# A nanobody against a Tardiphaga HIT domain protein

The target is a HIT domain-containing protein from Tardiphaga. Its binding site combines strand residues, loop residues and parts of two helices, and offers both charged and hydrophobic side chains. All structures and binding effects described here are computed, and none is measured.

Target sequence: MAAPSWSLHEQLQQDTIDIGDLPLSRALVVKDAHYPWLMLVPRRADTTEIIDLDEVAQGQLMTEINRVGRALKEITKCDKLNVAALGNMVPQLHVHIIARRKTDAAWPRPIWGVMPPLAHDAAEVQRFISELRRKIWLG

Starting nanobody (VHH) sequence: EVQLVESGGGLVQAGESLRLSCAASGSILGAYLAGWYRQPPGKQREGVAAILNNGELIYAESVKGRFAISKANAKNTVYLQMNSLRPEDTAVYYCKVYIGLEDYWGQGTQVTVSS

A model of the two together, with the target as the first chain:
């Protein structure tokens, strides 16, 4: 029997822009212009929680969170990063990495439930993605 | 496990072109990243160009429009076409592939651009 293949959950695909793959995770930008908001989705079949990953994959996930988080902080100069895995609506394991400013729309609260999503300006989001790609893969 | 050997470096004048090749001893088909990095004299190594496994091409701003990265999976080779070379492109150029959880680097090839 062939091993199960992995695919990005349909809702996550709808809500994000693909920026590239790291060894474990697909890196994505969330479609909400209120916040610089990234997502890592480990490419492991049948994985809904961090504890479903073996220890090597858990370590790799943390490494990727660190690499992406450093890139995001350098680009945005944010006041704080928020890192969260919230799977009640979409069970596929995904990790949010969000640049927070004291002036953002939700500060000091978590961003969920505060504002409806805001569409990005197409040119601005592409410049942001280009910067992210350079920092993450060329940095 | 994978050995990378760069070639195609040399001395050229500003405005000229060079093509770098990076031959891998094994398959690069599964690489998450294949790319080129450079270390200018007295500076830290910096990224130049990369191909991600989703097909996206990434270039440093300083080389965008002048350099083109490509790969030939059947030949296990990564290329860097460098056009309109400038003295500031002078550096040792390194090939890198990222397979599994490991970075594999070549030995480097010198590119010197005289004005």
């Amino acid at each position: 029997m062939a091993a199960p293949s992995w695919s990005l959950h349909e809702q996550l695909q709808q809500d994000t822009i693909d920026i590239g793959d790291l060894p474990l995770s697909r890196a994505l930008v969330v479609k909400d212009a209120h916040y610089p908001w990234l997502m890592l989705v480990p490419r492991r079949a049948d994985t809904t929680e961090i504890i479903d990953l073996d220890e090597v994959a858990q370590g790799q996930l943390m490494t990727e969170i660190n690499r992406v988080g450093r890139a995001l902080k350098e680009i945005t100069k944010c006041d704080k990063l928020n890192v969260a895995a919230l799977g009640n609506m979409v069970p596929q394991l995904h990790v949010h990495i969000i640049a927070r400013r004291k002036t953002d729309a939700a500060w000091p609260r978590p961003i969920w439930g505060v504002m409806p999503p805001l569409a990005h300006d197409a040119a601005e989001v592409q410049r942001f993605i280009s910067e992210l790609r350079r920092k993450i893969w060329l940095g | 496990e994978v050995q990378l050997v760069e070639s195609g470096g040399g001395l050229v004048q500003a405005g000229e072109s060079l093509r770098l090749s990076c031959a891998a001893s094994g398959s690069i088909l599964g690489a998450y990243l294949a790319g080129w990095y450079r270390q200018p004299p007295g500076k830290q190594r910096e990224g130049v160009a990369a191909i991600l496994n989703n097909g996206e091409l990434i270039y440093a701003e300083s080389v965008k429009g002048r350099f083109a990265i490509s790969k030939a999976n059947a030949k296990n080779t990564v290329y860097l076409q460098m056009n309109s070379l400038r003295p500031e492109d002078t550096a040792v150029y390194y090939c890198k592939v990222y397979i599994g959880l490991e970075d594999y680097w070549g030995q480097g090839t010198q590119v010197t651009v005289s004005s």

Residues are numbered sequentially along each chain, without an antibody numbering scheme.

In the starting model, the binder's Tyr32 in CDR1 and Tyr98 in CDR3 rest on the target's loop residue Pro23, while binder Leu101 meets target Gln60. Asn53 in CDR2 hydrogen-bonds to Asp21 on a target strand. The target helix bearing Arg133, Arg134, Trp137 and Leu138 lies against the binder's Leu33, Leu52 and Ile58, with salt bridges from Glu56 and Glu61. The binder's framework residues Tyr37 and Gly47 hydrogen-bond to the backbone at the end of that helix.

## CDR2 position 57

The predicted consequence of L57T is essentially preserved binding. Neither leucine nor threonine at this CDR2 position keeps a steady contact with the target, which probably explains why a smaller, more polar side chain makes little difference. The starting sequence remains the best design so far.

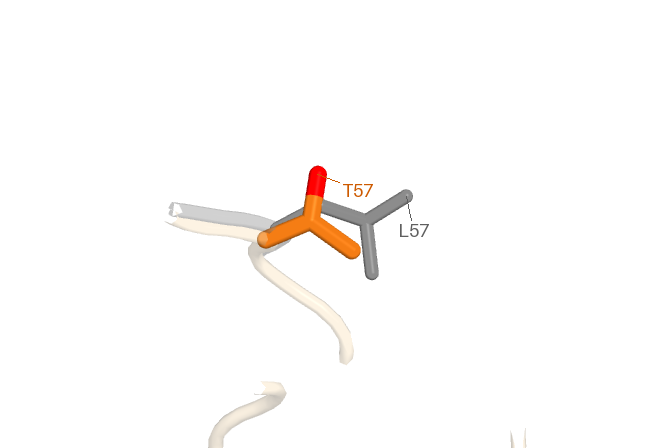
Close-up of L57T with the old side chain in gray and the new one in orange; target residues, blue in these views, are too distant to be drawn here. These views use one predicted model apiece and draw its polar contacts as dashes; the description keeps to bonds found in a majority of the models.

## CDR3 and the target's Pro23

Versus the best design so far, Y98L is predicted to bind better. Leucine lies against the target's Pro23 just as tyrosine does, and the binder's Leu101 now reaches that proline too. A compact aliphatic side chain may let CDR3 settle more closely around the nonpolar proline ring. Y98L is carried forward.

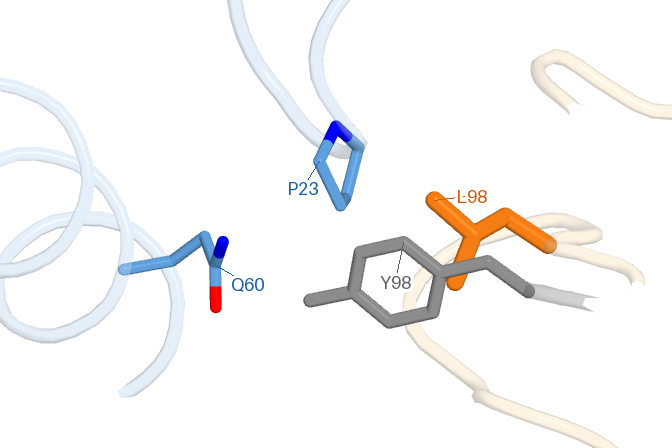
Y98L shown with the target's Pro23 and Gln60.

A note on L98F: it weakens the modelled affinity for the target. Phenylalanine still touches the target's Pro23, so the contacts alone do not explain the drop. Since both tyrosine and phenylalanine trail leucine, the aromatic ring seems a likelier drawback than tyrosine's hydroxyl. Leu98 stays.

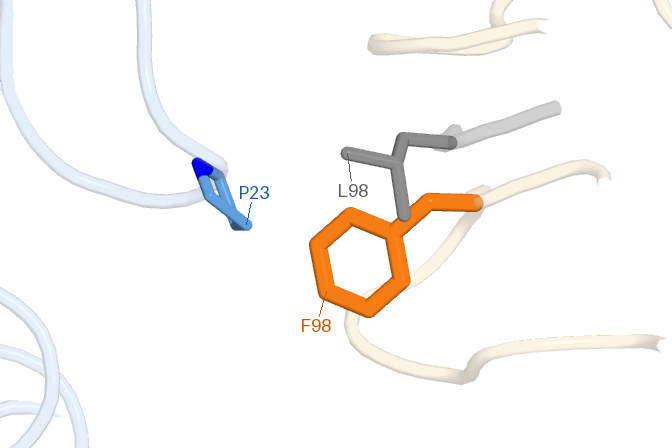
L98F shown with the target's Pro23.

## CDR1 and CDR2 along Trp137 and Pro23

After L33I, the computed affinity for the target is lower. Both isomers contact the target's Trp137 from CDR1, leaving no obvious loss to blame. Isoleucine branches closer to the backbone and may fit the indole ring or its own loop less comfortably. Leu33 is kept.

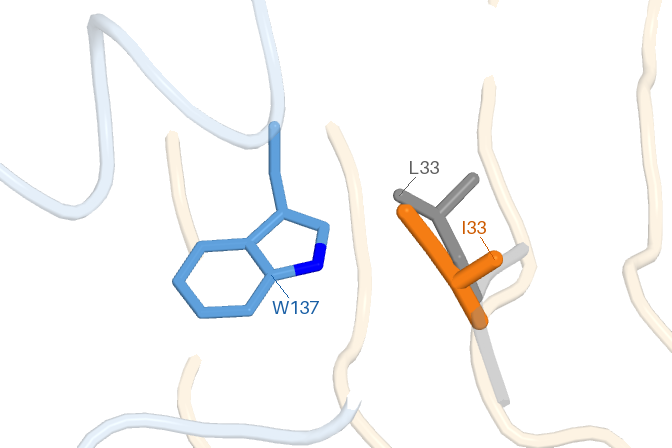
L33I shown with the target's Trp137.

For the variant combining Y32F and N54D, predicted binding is weaker than that of the best design so far. Phe32 keeps tyrosine's contact with the target's Pro23. In CDR2, Asn54 only grazes the target's Asp18, Ile19, Gly20 and Arg133, and Asp54 holds no steady contact at all. A negative charge may be unwelcome near the target's Asp18 and Asp21, but the effects of the two substitutions cannot be separated. Neither is kept.

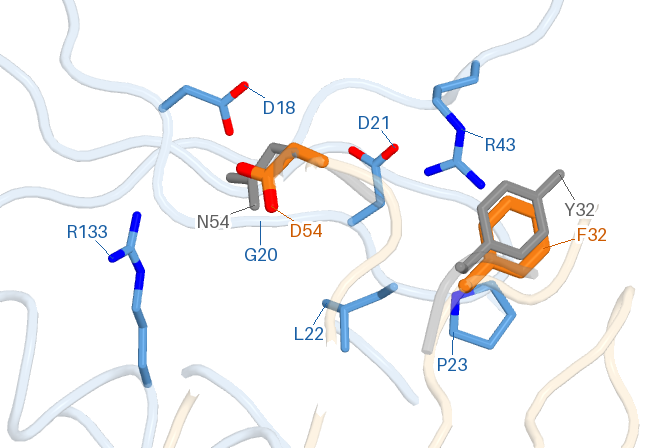
Y32F and N54D shown with target residues including Asp18, Asp21, Pro23 and Arg133.

Computationally, the binder carrying L52V and G100L compares very unfavorably with the best design so far. Beforehand, Leu52 in CDR2 rests on the target's Trp137, and Gly100 in CDR3 just brushes its Pro23. The variant has no reliable bound model, so its contacts are unknown. Valine may be too short to cover the tryptophan, or leucine may crowd a turn that needs glycine. Both are dropped.

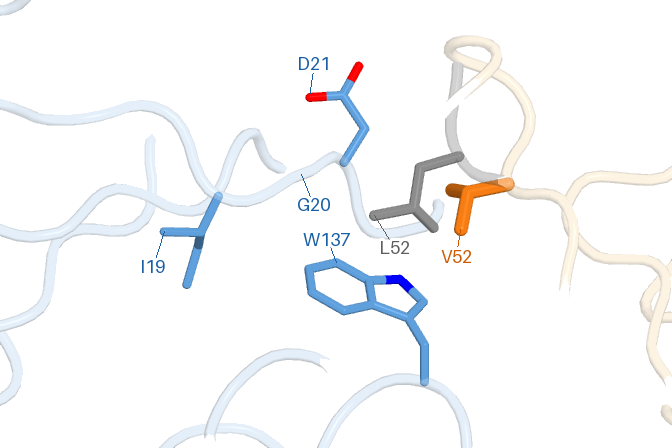
L52V shown with the target's Ile19, Gly20, Asp21 and Trp137.

The predicted consequence of Y32W with L52Y is greatly weakened binding. The binder's Tyr32 on target Pro23 and Leu52 on target Trp137 both give way to larger aromatic side chains, and again the complex cannot be placed with confidence. Crowding is plausible at either position. This variant and the previous one both replace Leu52, which suggests that it matters without proving it. The design is unchanged.

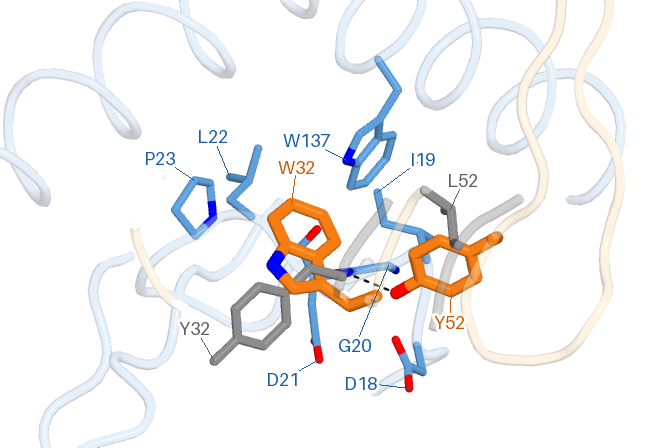
Y32W and L52Y shown with the target's stretch from Asp18 to Pro23, and Trp137.

## CDR2 against the Trp137 helix

Versus the best design so far, I58V is expected to bind about equally well. The shorter valine keeps isoleucine's contacts with the target's Arg133, Arg134 and Leu138 but no longer reaches Trp137. Elsewhere, binder Tyr32 gains a hydrogen bond to target Arg43, and binder Leu52 meets target Arg133. These gains may offset the small loss. With no clear advantage for valine, Ile58 stays.

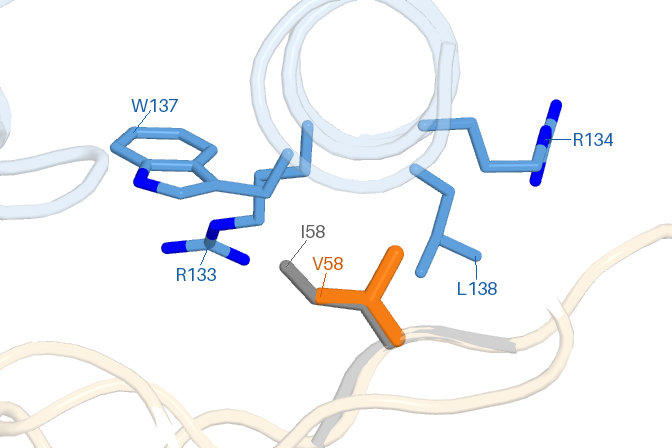
I58V shown with the target's Arg133, Arg134, Trp137 and Leu138.

## CDR3 between Pro23 and Gln60

As for L101F, it improves the predicted affinity for the target. Leucine at this CDR3 position touches the target's Pro23 and Gln60. Phenylalanine keeps those contacts and extends to the target's Leu24 and Val56. The broad ring appears to fill a hydrophobic patch between loop and helix that leucine only partly covers, so an aromatic side chain suits this position better than it does position 98. L101F joins Y98L in the best design so far.

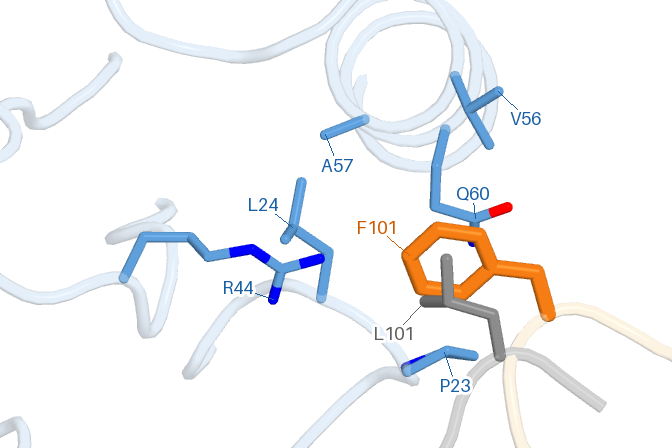
L101F shown with target residues including Pro23, Leu24, Val56 and Gln60.

## CDR1 and its neighbors in CDR3

After L29S, the modelled affinity is about the same. Position 29 in CDR1 has no lasting contact with the target as either leucine or serine. As at position 57, there seems to be little for a polar replacement to disturb. The substitution is not adopted.

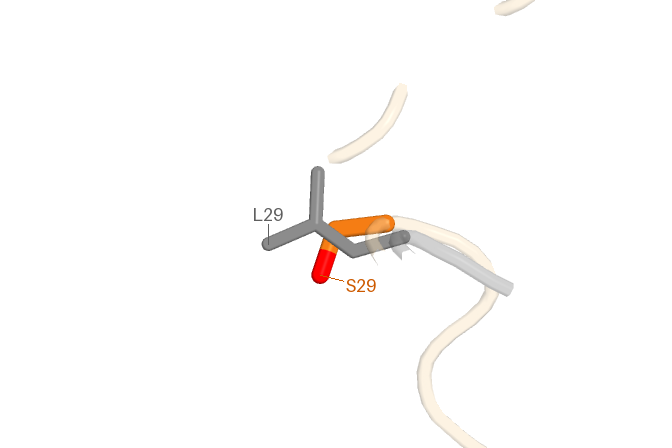
Close-up of L29S, with no target residue near enough to be drawn.

For the variant with L33A and L98Y, computed binding is weaker than that of the best design so far. Unlike Leu33, Ala33 hardly reaches the target's Trp137. Tyr98 gives up leucine's contact with target Pro23 and only skims Trp137, while binder Asn53 gains packing against target Asp21. The result agrees with the earlier preference for leucine at both positions, though each substitution's share is unknown. Both leucines stay.

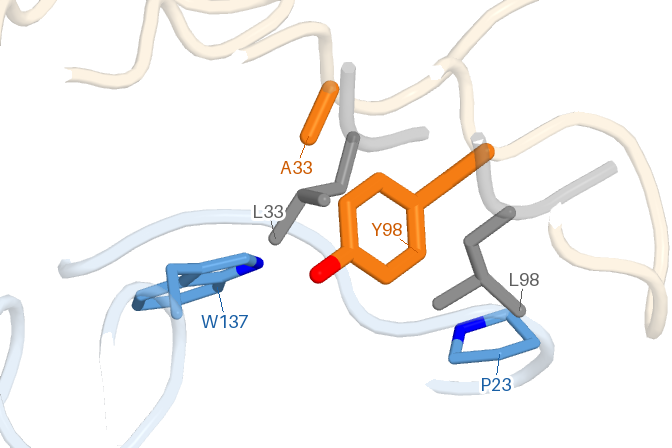
L33A and L98Y shown with the target's Pro23 and Trp137.

Computationally, the binder carrying Y32D and F101Q fares far worse than the best design so far. Asp32 trades packing on the target's Pro23 for a salt bridge with its Arg43. Gln101 still touches target Pro23 and Gln60 but loses Leu24 and Val56. Binder Asn53 again packs against target Asp21, and binder Lys64 comes close to the like-charged target Arg134. The new salt bridge apparently cannot make up for the lost hydrophobic cover and possible repulsion. Neither substitution is kept.

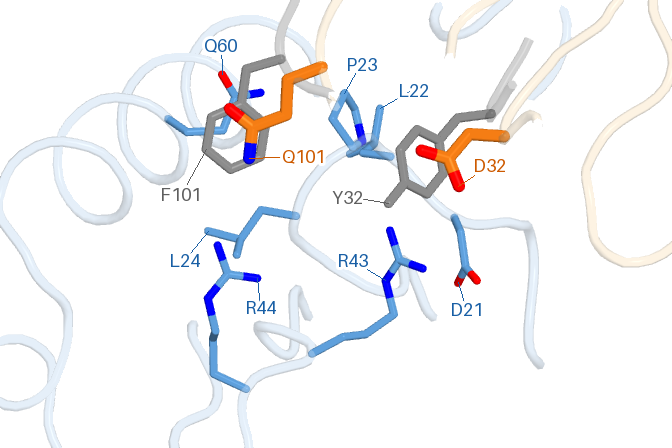
Y32D and F101Q shown with target residues including Pro23, Leu24, Arg43 and Gln60.

## CDR2 near the target's Leu138

The expected consequence of A50G with I58D is much weaker binding. Beforehand, the binder's Ala50 lightly touches target Leu138, and Ile58 lies across the target helix from Arg133 to Leu138. No dependable bound arrangement emerges for the variant. Despite the nearby arginines, aspartate is probably a poor fit beside tryptophan and leucine, and glycine may also loosen the binder's strand. Both are set aside.

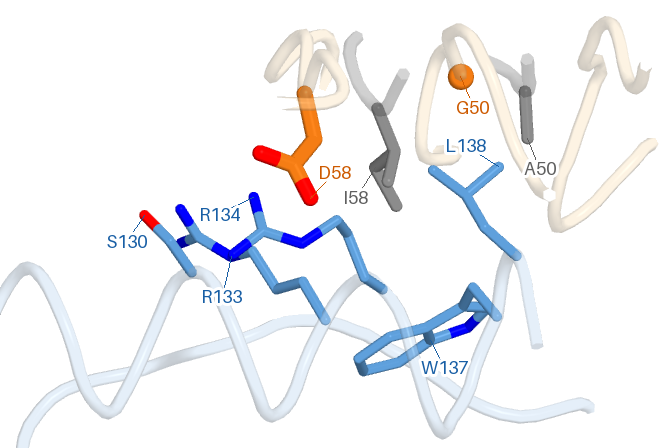
A50G and I58D shown with the target's Ser130, Arg133, Arg134, Trp137 and Leu138.

## CDR2 and the strand bearing Asp18 and Asp21

Versus the best design so far, N54R with E102R is predicted to bind far better. Where Asn54 merely brushes the target's Gly20, Arg54 forms salt bridges with its Asp18 and Asp21, and binder Asn53 also packs against Asp21. Position 102 in CDR3 makes no steady contact before or after.

There are apparent costs: Arg54 sits near the target's Arg26, and binder Glu56 loses its salt bridge with target Arg133 and lies near target Asp18. The contacts point to the new salt bridges outweighing these, although this variant alone cannot separate the substitutions. Both are carried forward.

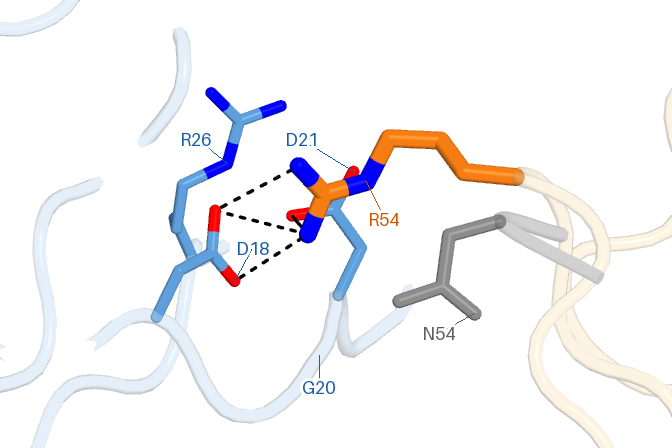
N54R shown with the target's Asp18, Gly20, Asp21 and Arg26.

A note on R54L: it sharply weakens the computed affinity. Leucine packs against the target's Asp21 but cannot replace the salt bridges to Asp18 and Asp21. Binder Glu56 is no longer close to target Asp18, yet that relief does not rescue the variant. This acidic patch appears to need charge more than bulk. Arg54 stays.

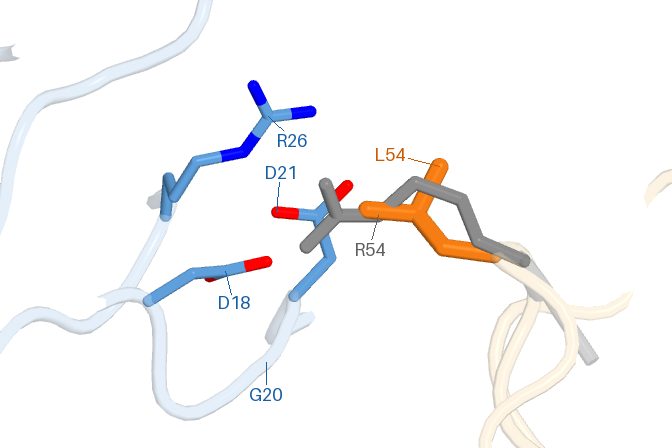
R54L shown with the target's Asp18, Gly20, Asp21 and Arg26.

After L33P with R54K, the predicted affinity is far lower. Lys54 keeps the salt bridge to the target's Asp18, loses the one to Asp21, and lies against the like-charged target Arg26. Pro33 replaces leucine's packing on target Trp137 with glancing contacts to Asp21, Pro23 and Trp137.

The wider interface shifts as well. Binder Tyr37 loses its packing on target Leu138, Gly47 loses its backbone hydrogen bond to that residue, and Phe101 leaves target Pro23. The backbones of binder Gly100 and Phe101 gain hydrogen bonds to target Gln60. Proline may distort CDR1, so the loss cannot be assigned to lysine alone. Neither substitution is kept.

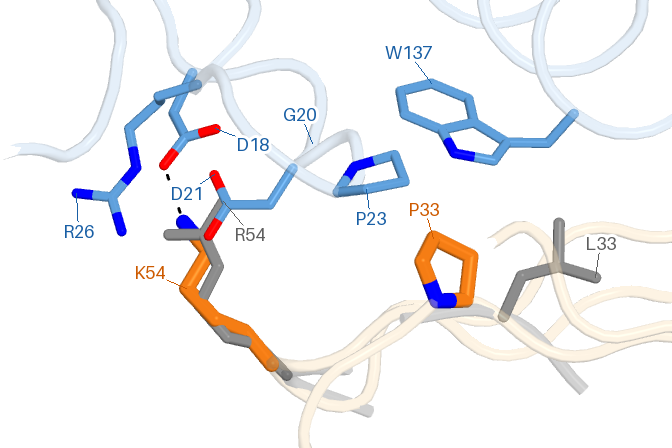
L33P and R54K shown with target residues including Asp18, Asp21, Pro23, Arg26 and Trp137.

For the R54N variant, modelled binding is far weaker than that of the best design so far. Asparagine loses the salt bridges to the target's Asp18 and Asp21 and only grazes Gly20, while binder Glu56 leaves target Asp18 and pairs with target Arg133 again. Because Arg102 is still present, this reversal isolates Arg54 as a major source of the earlier predicted gain. Any benefit from E102R remains unestablished. Arg54 is retained.

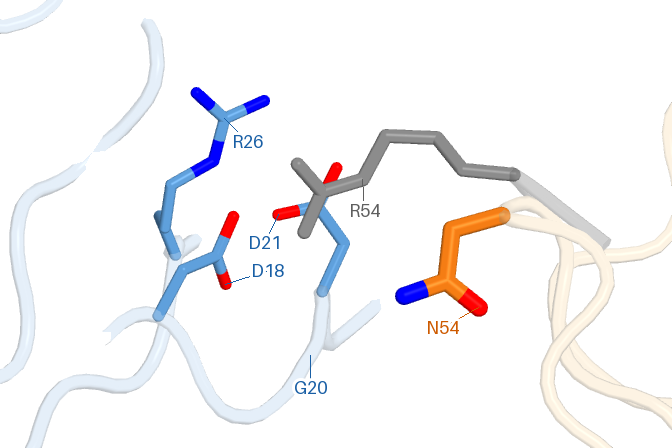
R54N shown with the target's Asp18, Gly20, Asp21 and Arg26.

## The whole interface

The best design overall carries N54R, Y98L, L101F and E102R. It is predicted to bind far better than the starting nanobody, and its interface is modelled with confidence.

Final sequence: EVQLVESGGGLVQAGESLRLSCAASGSILGAYLAGWYRQPPGKQREGVAAILNRGELIYAESVKGRFAISKANAKNTVYLQMNSLRPEDTAVYYCKVLIGFRDYWGQGTQVTVSS

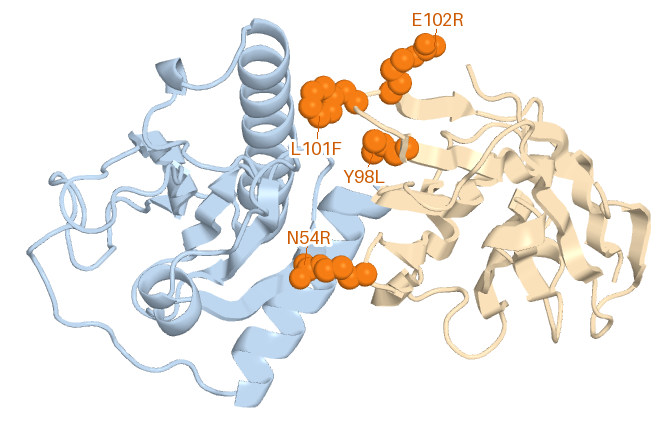
The final complex, with the target in pale blue, the binder in pale orange and the side chains that differ from the start as orange spheres.

The predictions favor a binder that offers positive charge to the target's acidic strand and well-fitted hydrophobic side chains to the surfaces beside it. Arginine at binder position 54 spans target Asp18 and Asp21, next to the hydrogen bond from Asn53. Around target Pro23, the preferred set is Tyr32, a compact leucine at 98 and a phenylalanine at 101 that also reaches target Leu24, Val56 and Gln60.

On the Trp137 helix, the models favor leucine at binder position 33 and isoleucine or valine at 58. They also support keeping Leu52, although it is only changed alongside other residues. The binder's Tyr37, Gly47 and Glu61 complete that face but are not varied, while positions 29 and 57 tolerate the small polar residues tried.

The predictions argue against aromatic rings at 98, isoleucine at 33 and neutral residues at 54. With less certainty, because the evidence comes from paired substitutions, they also discourage aspartate at 32, 54 or 58, alanine or proline at 33, and glutamine at 101.